Designing a nanobody against a Bacteriovoracales UspA domain

The starting design was a nanobody (VHH) that sat with all three of its CDR loops against a UspA domain-containing protein from Bacteriovoracales, covering a largely helical surface and the strands beside it. All structures and outcomes here were computed rather than measured, and real binding may differ.

Target sequence: MKKIVLFSQLEEESLNQLKKIGTHMNVADFEFHLVHCHKIQVYMNELSLYSYPSEEQFEEMKKATDNILKQFANEMGLKHFHVHSFLDSDPKDRCSTFLEDIDANLCVVATRGKKGLDGVFESSFANHMNKYAPCDVLALRPAK

Starting nanobody: EVQLVESGGGLVQAGGSLRLSCVASGIDLSSRYTAWYRQPPGNERDWVATILGKYIDYADSVKGRFTVSRDNAKNTLYLQMNSLEPEDTATYYCWDYYDQIWGQGTLVTVSS

Predicted starting complex, target first:
């Protein structure tokens, strides 16, 4: 069974764009992997450097994120799926490594389609996958 | 500039109810991954509930007692807290994932 990875930005519009995968394929024929990689945030105060989230904070974030992705997968009618939440200082690289680890056949990215800072940011992830992903890439665009 | 402002905290007897509000400006909450956190006195912030569009999740300690909701016309996130216990005493914060913005917090004190 071919493996398809759906990269989520944890934003409602991008999740709605991912739902469009059903117009391009029969979702019952594939094994889906829904992925979000949380970025390690580094803060500095006057006396110290610290990072967020801590291991305990991430476990709660992972539980909440996994449940949202499961709700989303069920709404899409996916028959064979797994959810994955990661924490890394370089989410793009971590996501590429995941594609290699599972021998993914296709990864799917969604864009918000709006111009501006948000649009540029999402294009950066899609551009990275187009250049460096070890599998085919499908970029979904917002509806007009 | 993105800003989150919480309100609705106060003193309440155990078993009572409160409704917290988080008013956002500079972002549209309807599309955002946002959450309620709380910080008990002398402790770290704990996750309470998360909302992303229609998808909602709760910490086990508050399931069945707390309800998150959103009024998109007012760009406001709510936390309805019922059957309050002294252990719910904390400063409550709303939080936006993408901009990593916290509100200033609103204090809830539950007396036994």
């Amino acid at each position: 069974m071919k493996k398809i990875v759906l990269f989520s930005q944890l934003e409602e519009e991008s999740l709605n764009q991912l739902k469009k995968i059903g117009t391009h394929m029969n979702v019952a024929d594939f094994e889906f992997h829904l992925v979000h990689c949380h970025k390690i945030q580094v803060y500095m105060n006057e006396l110290s450097l610290y990072s967020y989230p801590s291991e305990e904070q991430f476990e709660e974030m992972k539980k909440a994120t996994d449940n949202i992705l499961k709700q989303f997968a069920n709404e899409m009618g996916l028959k064979h799926f797994h959810v994955h939440s990661f924490l890394d200082s370089d989410p793009k690289d971590r996501c590429s490594t995941f594609l290699e680890d599972i021998d993914a056949n296709l990864c799917v990215v969604a864009t918000r389609g709006k111009k501006g800072l948000d649009g540029v940011f999402e294009s950066s992830f899609a551009n990275h996958m187009n250049k460096y992903a070890p599998c085919d890439v499908l970029a979904l665009r917002p509806a007009k | 500039e993105v800003q989150l402002v919480e309100s609705g905290g106060g003193l309440v007897q155990a078993g009572g109810s409160l409704r917290l509000s988080c008013v956002a400006s500079g972002i549209d909450l309807s599309s955002r991954y946002t959450a309620w956190y709380r910080q008990p006195p002398g402790n770290e912030r704990d996750w309470v509930a998360t909302i992303l569009g229609k998808y909602i999740d709760y910490a086990d300690s508050v399931k069945g007692r707390f309800t998150v909701s959103r009024d998109n016309a007012k760009n406001t996130l709510y936390l309805q807290m019922n059957s309050l216990e002294p252990e719910d005493t904390a400063t409550y914060y709303c939080w936006d994932y993408y901009d990593q913005i916290w509100g200033q917090g609103t204090l809830v004190t539950v007396s036994s």

Residues are numbered sequentially along each chain, not by an antibody scheme. In CDR2, Leu52 and Tyr55 covered a hydrophobic patch formed by the target's Leu10, Leu15, Ile68 and Phe72. From CDR1, Ser31 made a backbone hydrogen bond with target Glu12, and Tyr33 reached target Thr65. In CDR3, Tyr97 lay against the target's His36 and His38, Tyr98 against its Glu11, and Gln100 against its Gln41. Each candidate carried one mutation and was compared with the parent, meaning the best design up to that point.

1. Tyr55Leu, in CDR2, was predicted to weaken binding. The tyrosine had rested on the target's helical residues Leu15, Ile68, Gln71 and Phe72 while hydrogen-bonding to Glu75. Leucine kept part of that packing but reached neither Leu15 nor Glu75. The binder's Tyr33 and Leu52 also lost touch with target Ile68, and its Trp47 with target Glu60. The shorter, nonpolar side chain seemed to seat the nanobody less snugly.

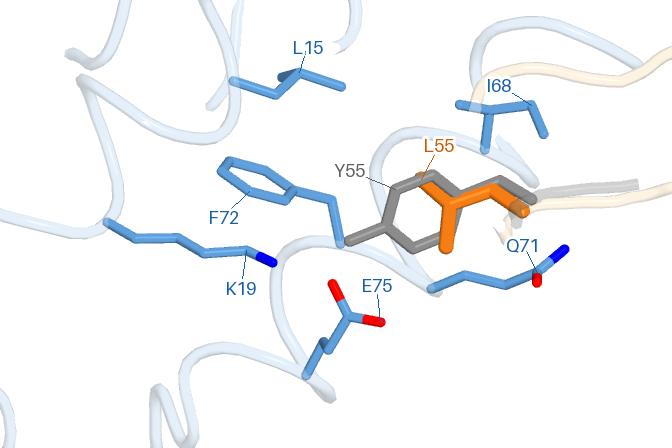
Tyr55Leu, with the old side chain in gray, the new one in orange, and target residues including Leu15, Ile68, Phe72 and Glu75 in blue. These views use one predicted model apiece and draw its polar contacts as dashes; the text counts only contacts that most of the models share.

2. Leu52Trp, also in CDR2, ranked far worse than the parent. Leucine had nestled among target Leu10, Glu11, Glu12, Leu15 and Ile68, where a loop meets the helices. With tryptophan, the nanobody could not be placed reliably, so there were no new contacts to interpret. The indole was plausibly too bulky for the site.

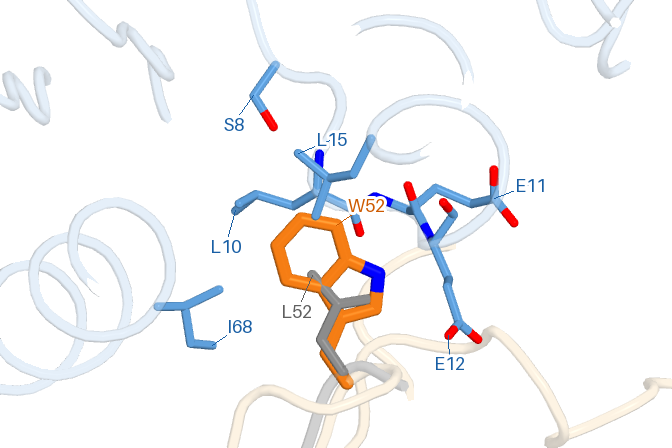
Leu52Trp, laid onto the parent's pose, with target Leu10, Glu11, Glu12, Leu15 and Ile68.

3. The calculation disfavored Tyr55Trp. Tryptophan still touched target Leu15, Ile68 and Phe72 and still hydrogen-bonded to Glu75, but its packing shifted from Gln71 to Glu12 and Glu75. Nearby, binder Leu52 lost contact with target Glu12, while binder Tyr33 gained a hydrogen bond to the backbone of target Thr65. These mixed changes did not clearly explain the result, though the larger ring may have fitted less well.

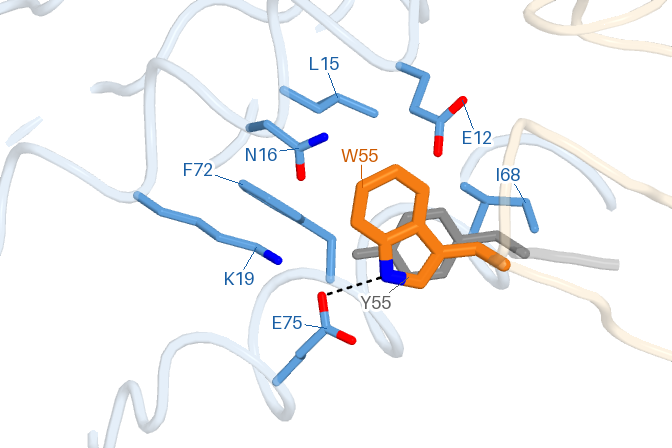
Tyr55Trp beside target Glu12, Leu15, Ile68, Phe72 and Glu75.

4. Tyr55Ala was predicted to be very harmful. A methyl group could replace neither the ring that had covered target Leu15, Ile68 and Phe72 nor the hydroxyl that had reached Glu75, and no trustworthy complex emerged. The drop was larger than with leucine or tryptophan, suggesting that hydrophobic bulk here helped hold the nanobody in place.

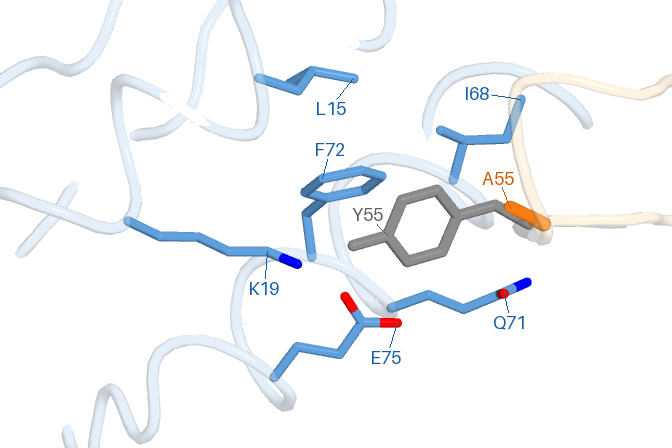
Tyr55Ala facing target Leu15, Ile68, Gln71, Phe72 and Glu75.

5. With Gly53Tyr, in CDR2, the candidate ranked worse. Glycine had only grazed target Glu12. Tyrosine packed against that residue, while the neighboring binder Leu52 lost its own contact with it. That exchange alone was a thin explanation, and the loop may have needed the small size or backbone freedom of glycine.

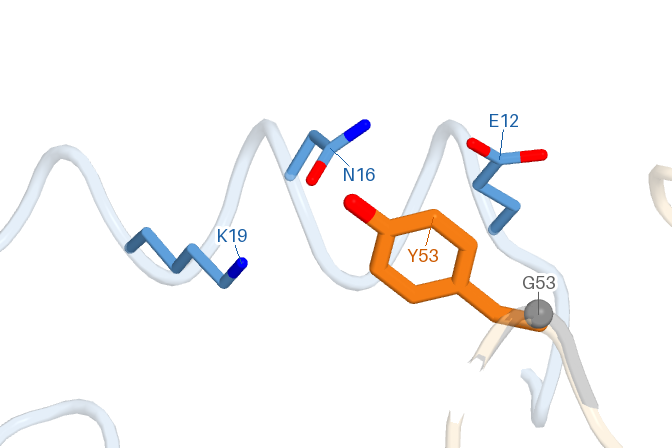
Gly53Tyr near target Glu12, Asn16 and Lys19.

6. Tyr98Glu, in CDR3, was predicted to strengthen binding. Tyrosine had leaned on target Glu11, whereas glutamate formed a salt bridge with Arg112 in another target loop. Binder Ser31 also picked up a hydrogen bond to Glu11. Pairing with the arginine's positive charge probably suited this polar region better than laying a ring against an acidic residue. The mutation was carried forward, and this candidate became the parent.

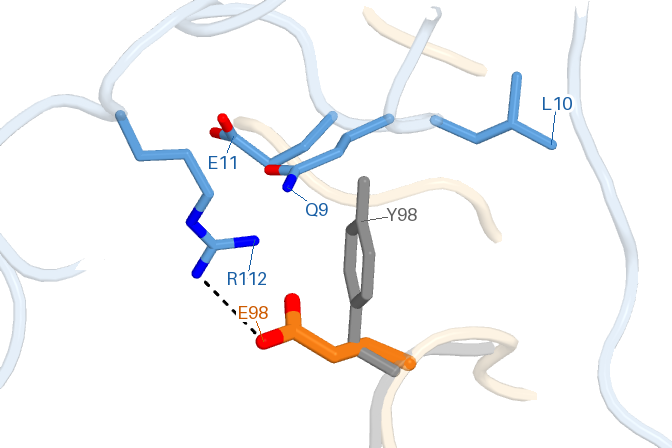
Tyr98Glu with target Gln9, Leu10, Glu11 and Arg112.

7. Gln100His, further along CDR3, was predicted to be harmless, ranking about level with the parent. Histidine lay against Gln41 on a target strand, just as glutamine had. Both side chains are polar and of moderate size, and the contact apparently accepted either. With nothing gained, the parent kept Gln100.

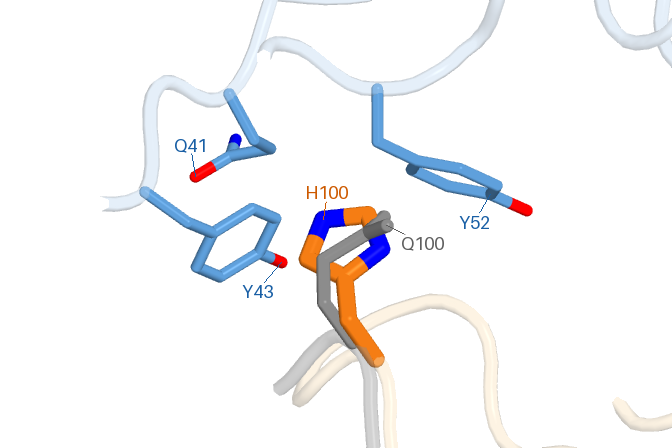
Gln100His beside target Gln41, Tyr43 and Tyr52.

8. Tyr97Ser, in CDR3, was disfavored by the calculation. Tyrosine had packed against target Leu10, His36 and His38 and hydrogen-bonded to the histidines, but serine made no lasting contact. Binder Ile56 also lost its backbone hydrogen bond to target Gln71. New framework contacts appeared, from binder Tyr37 to target Tyr52 and from binder Glu44 to target Ser54, yet they apparently could not make up for the missing ring and its reach.

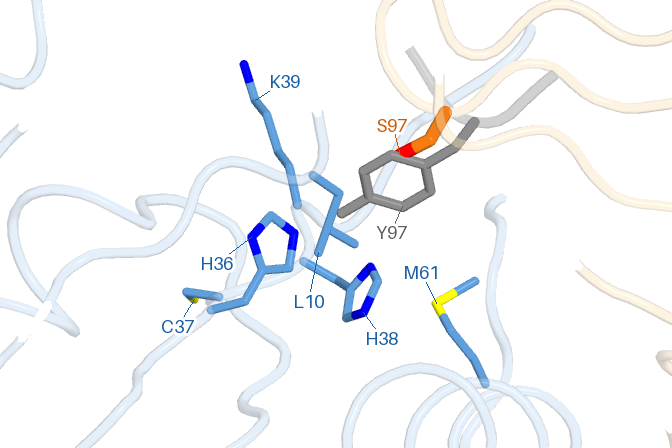
Tyr97Ser with target Leu10, His36, His38 and Met61.

9. Tyr33Phe, in CDR1, ranked worse than the parent. The ring stayed against target Leu10 and Ile68, but without a hydroxyl it could no longer hydrogen-bond to Thr65. No other contact changed, which made this a clean comparison: the polar tip of Tyr33 seemed to matter even amid hydrophobic neighbors.

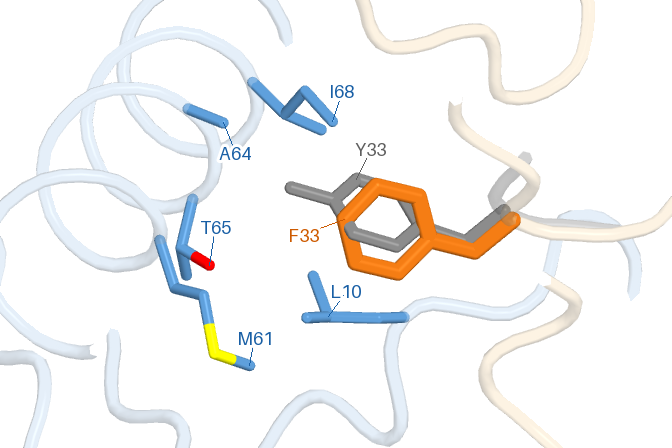
Tyr33Phe among target Leu10, Met61, Ala64, Thr65 and Ile68.

10. Tyr97Trp was predicted to weaken binding greatly. The parent's tyrosine had fitted against target Leu10 and bonded to His36 and His38, but the tryptophan candidate found no dependable position on the target. An aromatic ring alone was apparently not enough, perhaps because the indole is wider and holds its hydrogen-bond donor in a different place.

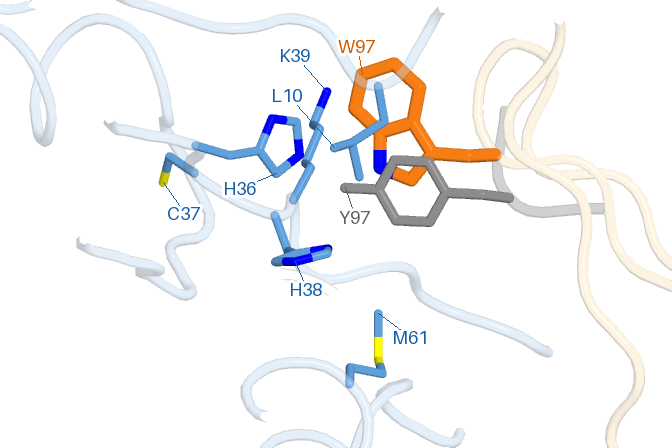
Tyr97Trp near target Leu10, His36, His38 and Met61.

11. The calculation disfavored Glu98Phe. Phenylalanine found a hydrophobic partner in target Phe121 but gave up the salt bridge with Arg112. Next door, binder Tyr97 lost its packing and hydrogen bond with target His38. Phenylalanine and tyrosine had now both ranked below glutamate, supporting the idea that this position benefited from negative charge.

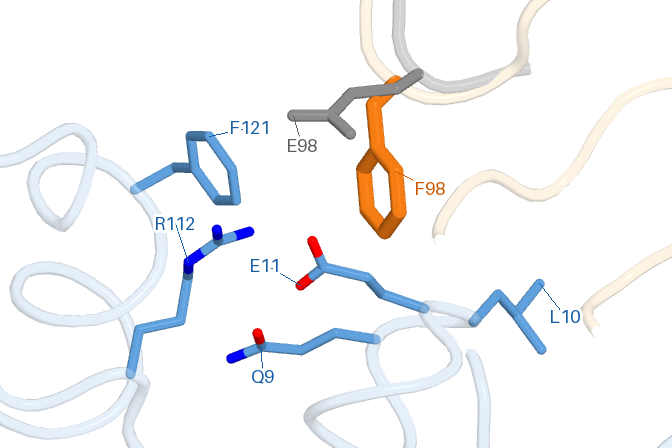
Glu98Phe with target Glu11, Arg112 and Phe121.

12. Tyr55His ranked far worse. In the parent, tyrosine had spanned target Leu15, Ile68, Gln71, Phe72 and Glu75, hydrogen-bonding to the last of these. With histidine, the complex was too uncertain to read. Its ring is smaller and more polar, and probably made a poor cover for the hydrophobic patch, where even leucine had cost less.

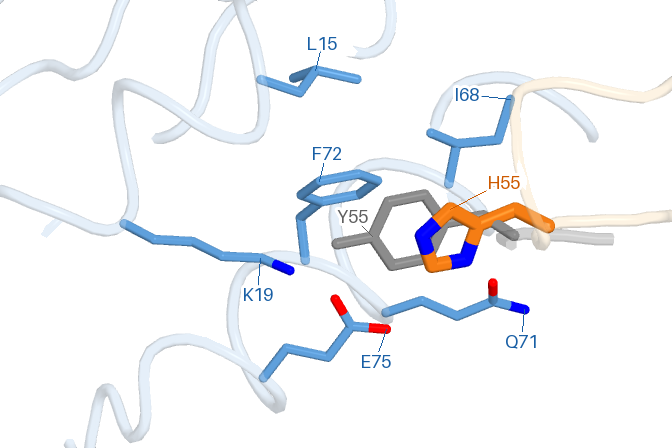
Tyr55His facing target Leu15, Ile68, Gln71, Phe72 and Glu75.

13. Leu52Lys was predicted to be severely harmful. Target Glu11 and Glu12 bordered the leucine and might have seemed good partners for a positive charge, but the same site was lined by Leu10, Leu15 and Ile68. The calculation settled on no convincing arrangement. A likely reason was the cost of burying a charged amine among those nonpolar side chains.

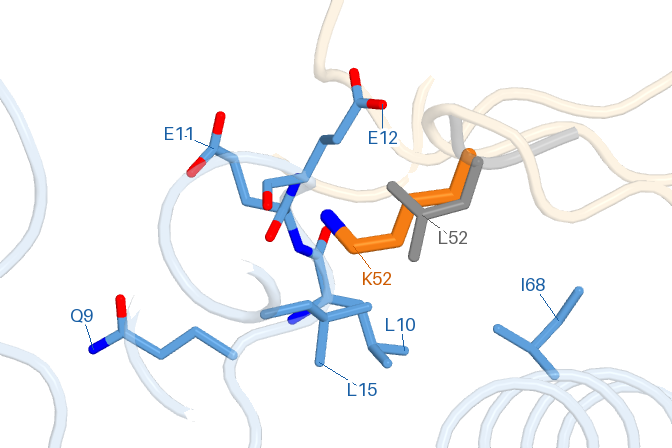
Lysine from Leu52Lys, laid onto the parent's pose, among target Leu10, Glu11, Glu12, Leu15 and Ile68.

14. Ser31Gly, in CDR1, was favored by the calculation. Glycine gave up the serine's hydrogen bond to target Glu11 but kept the backbone-to-backbone bond with Glu12, and binder Tyr33 gained a hydrogen bond to the backbone of target Thr65. The added flexibility may have let CDR1 settle more comfortably, and the bond to Glu11 appeared dispensable. This candidate, carrying both Gly31 and Glu98, became the parent.

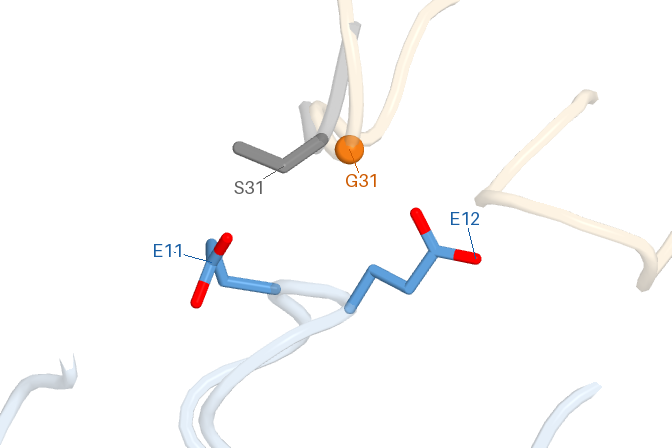
Ser31Gly beside target Glu11 and Glu12.

15. Gly53Pro was predicted to weaken binding. Proline pressed against target Glu12, which glycine had scarcely reached. Binder Tyr33 gained packing with target Ile68 but lost its hydrogen bonds to the side chain and backbone of Thr65. The rigid proline may have reshaped CDR2 enough to disturb CDR1. As with tyrosine here, more contact with Glu12 brought no net benefit.

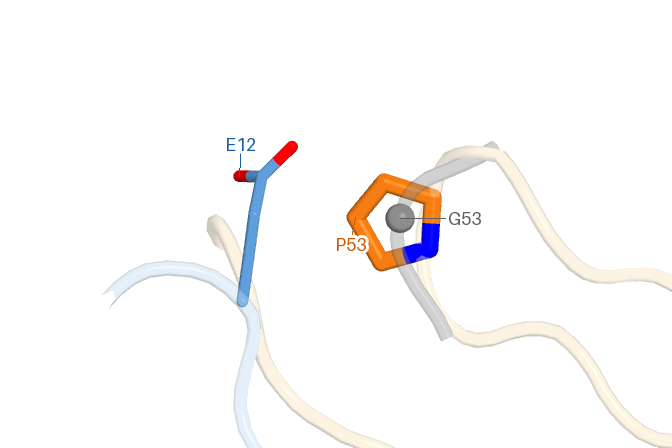
Gly53Pro next to target Glu12.

16. With Tyr97Thr, the candidate ranked far worse. Threonine only brushed target His36 and His38, losing the tyrosine's hydrogen bonds to them and its packing against Leu10 and Met61. Binder Tyr33 also lost its bond to the backbone of target Thr65. New contacts from binder Tyr37 to target Tyr52, and from the backbone of binder Gln100 to target Tyr43, did not compensate. Like serine, threonine was presumably too short, although the contacts did not explain its steeper drop.

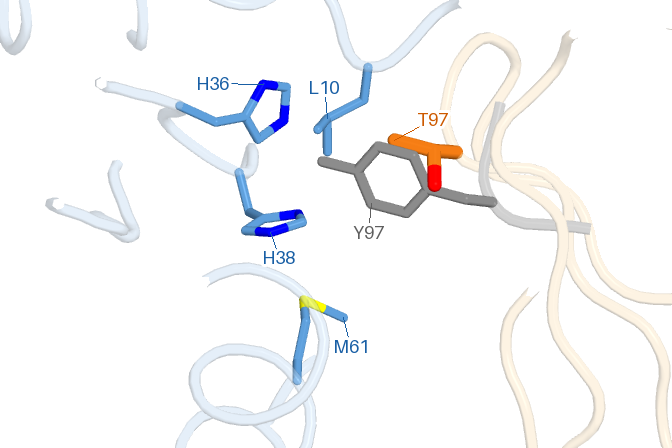
Tyr97Thr with target Leu10, His36, His38 and Met61.

The best design overall was candidate 14, Ser31Gly/Tyr98Glu. It ranked far better than the starting nanobody, and its interface was predicted with moderate confidence.

Final nanobody: EVQLVESGGGLVQAGGSLRLSCVASGIDLSGRYTAWYRQPPGNERDWVATILGKYIDYADSVKGRFTVSRDNAKNTLYLQMNSLEPEDTATYYCWDYEDQIWGQGTLVTVSS

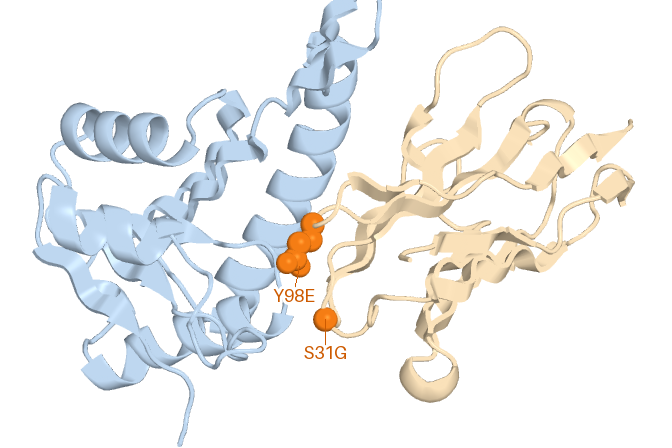
The whole final complex, with the target in pale blue, the nanobody in pale orange and the Ser31Gly/Tyr98Glu positions as orange spheres.

The predictions favored a binder that covered this target's hydrophobic patch with closely fitting side chains and met the polar groups around it. Leucine suited position 52, between target Leu10, Leu15 and Ile68. Tyrosine suited positions 33, 55 and 97, in each case combining ring packing with hydrogen bonding: Tyr33 to target Thr65, Tyr55 to target Glu75, and Tyr97 to target His36 and His38. Around that core, the calculation preferred glutamate at 98, opposite target Arg112, and glycine at 31 and 53, while position 100 accepted glutamine or histidine. Binder Lys54 and Asp57 made further polar contacts, and Trp47, Trp95 and Trp102 added packing, but their importance went untested.

The changes to avoid, by these predictions, were a bulky ring or positive charge at 52, either smaller or larger replacements for the tyrosines at 55 and 97, loss of the hydroxyl at 33, a large or rigid residue at 53, and an aromatic side chain in place of the acid at 98.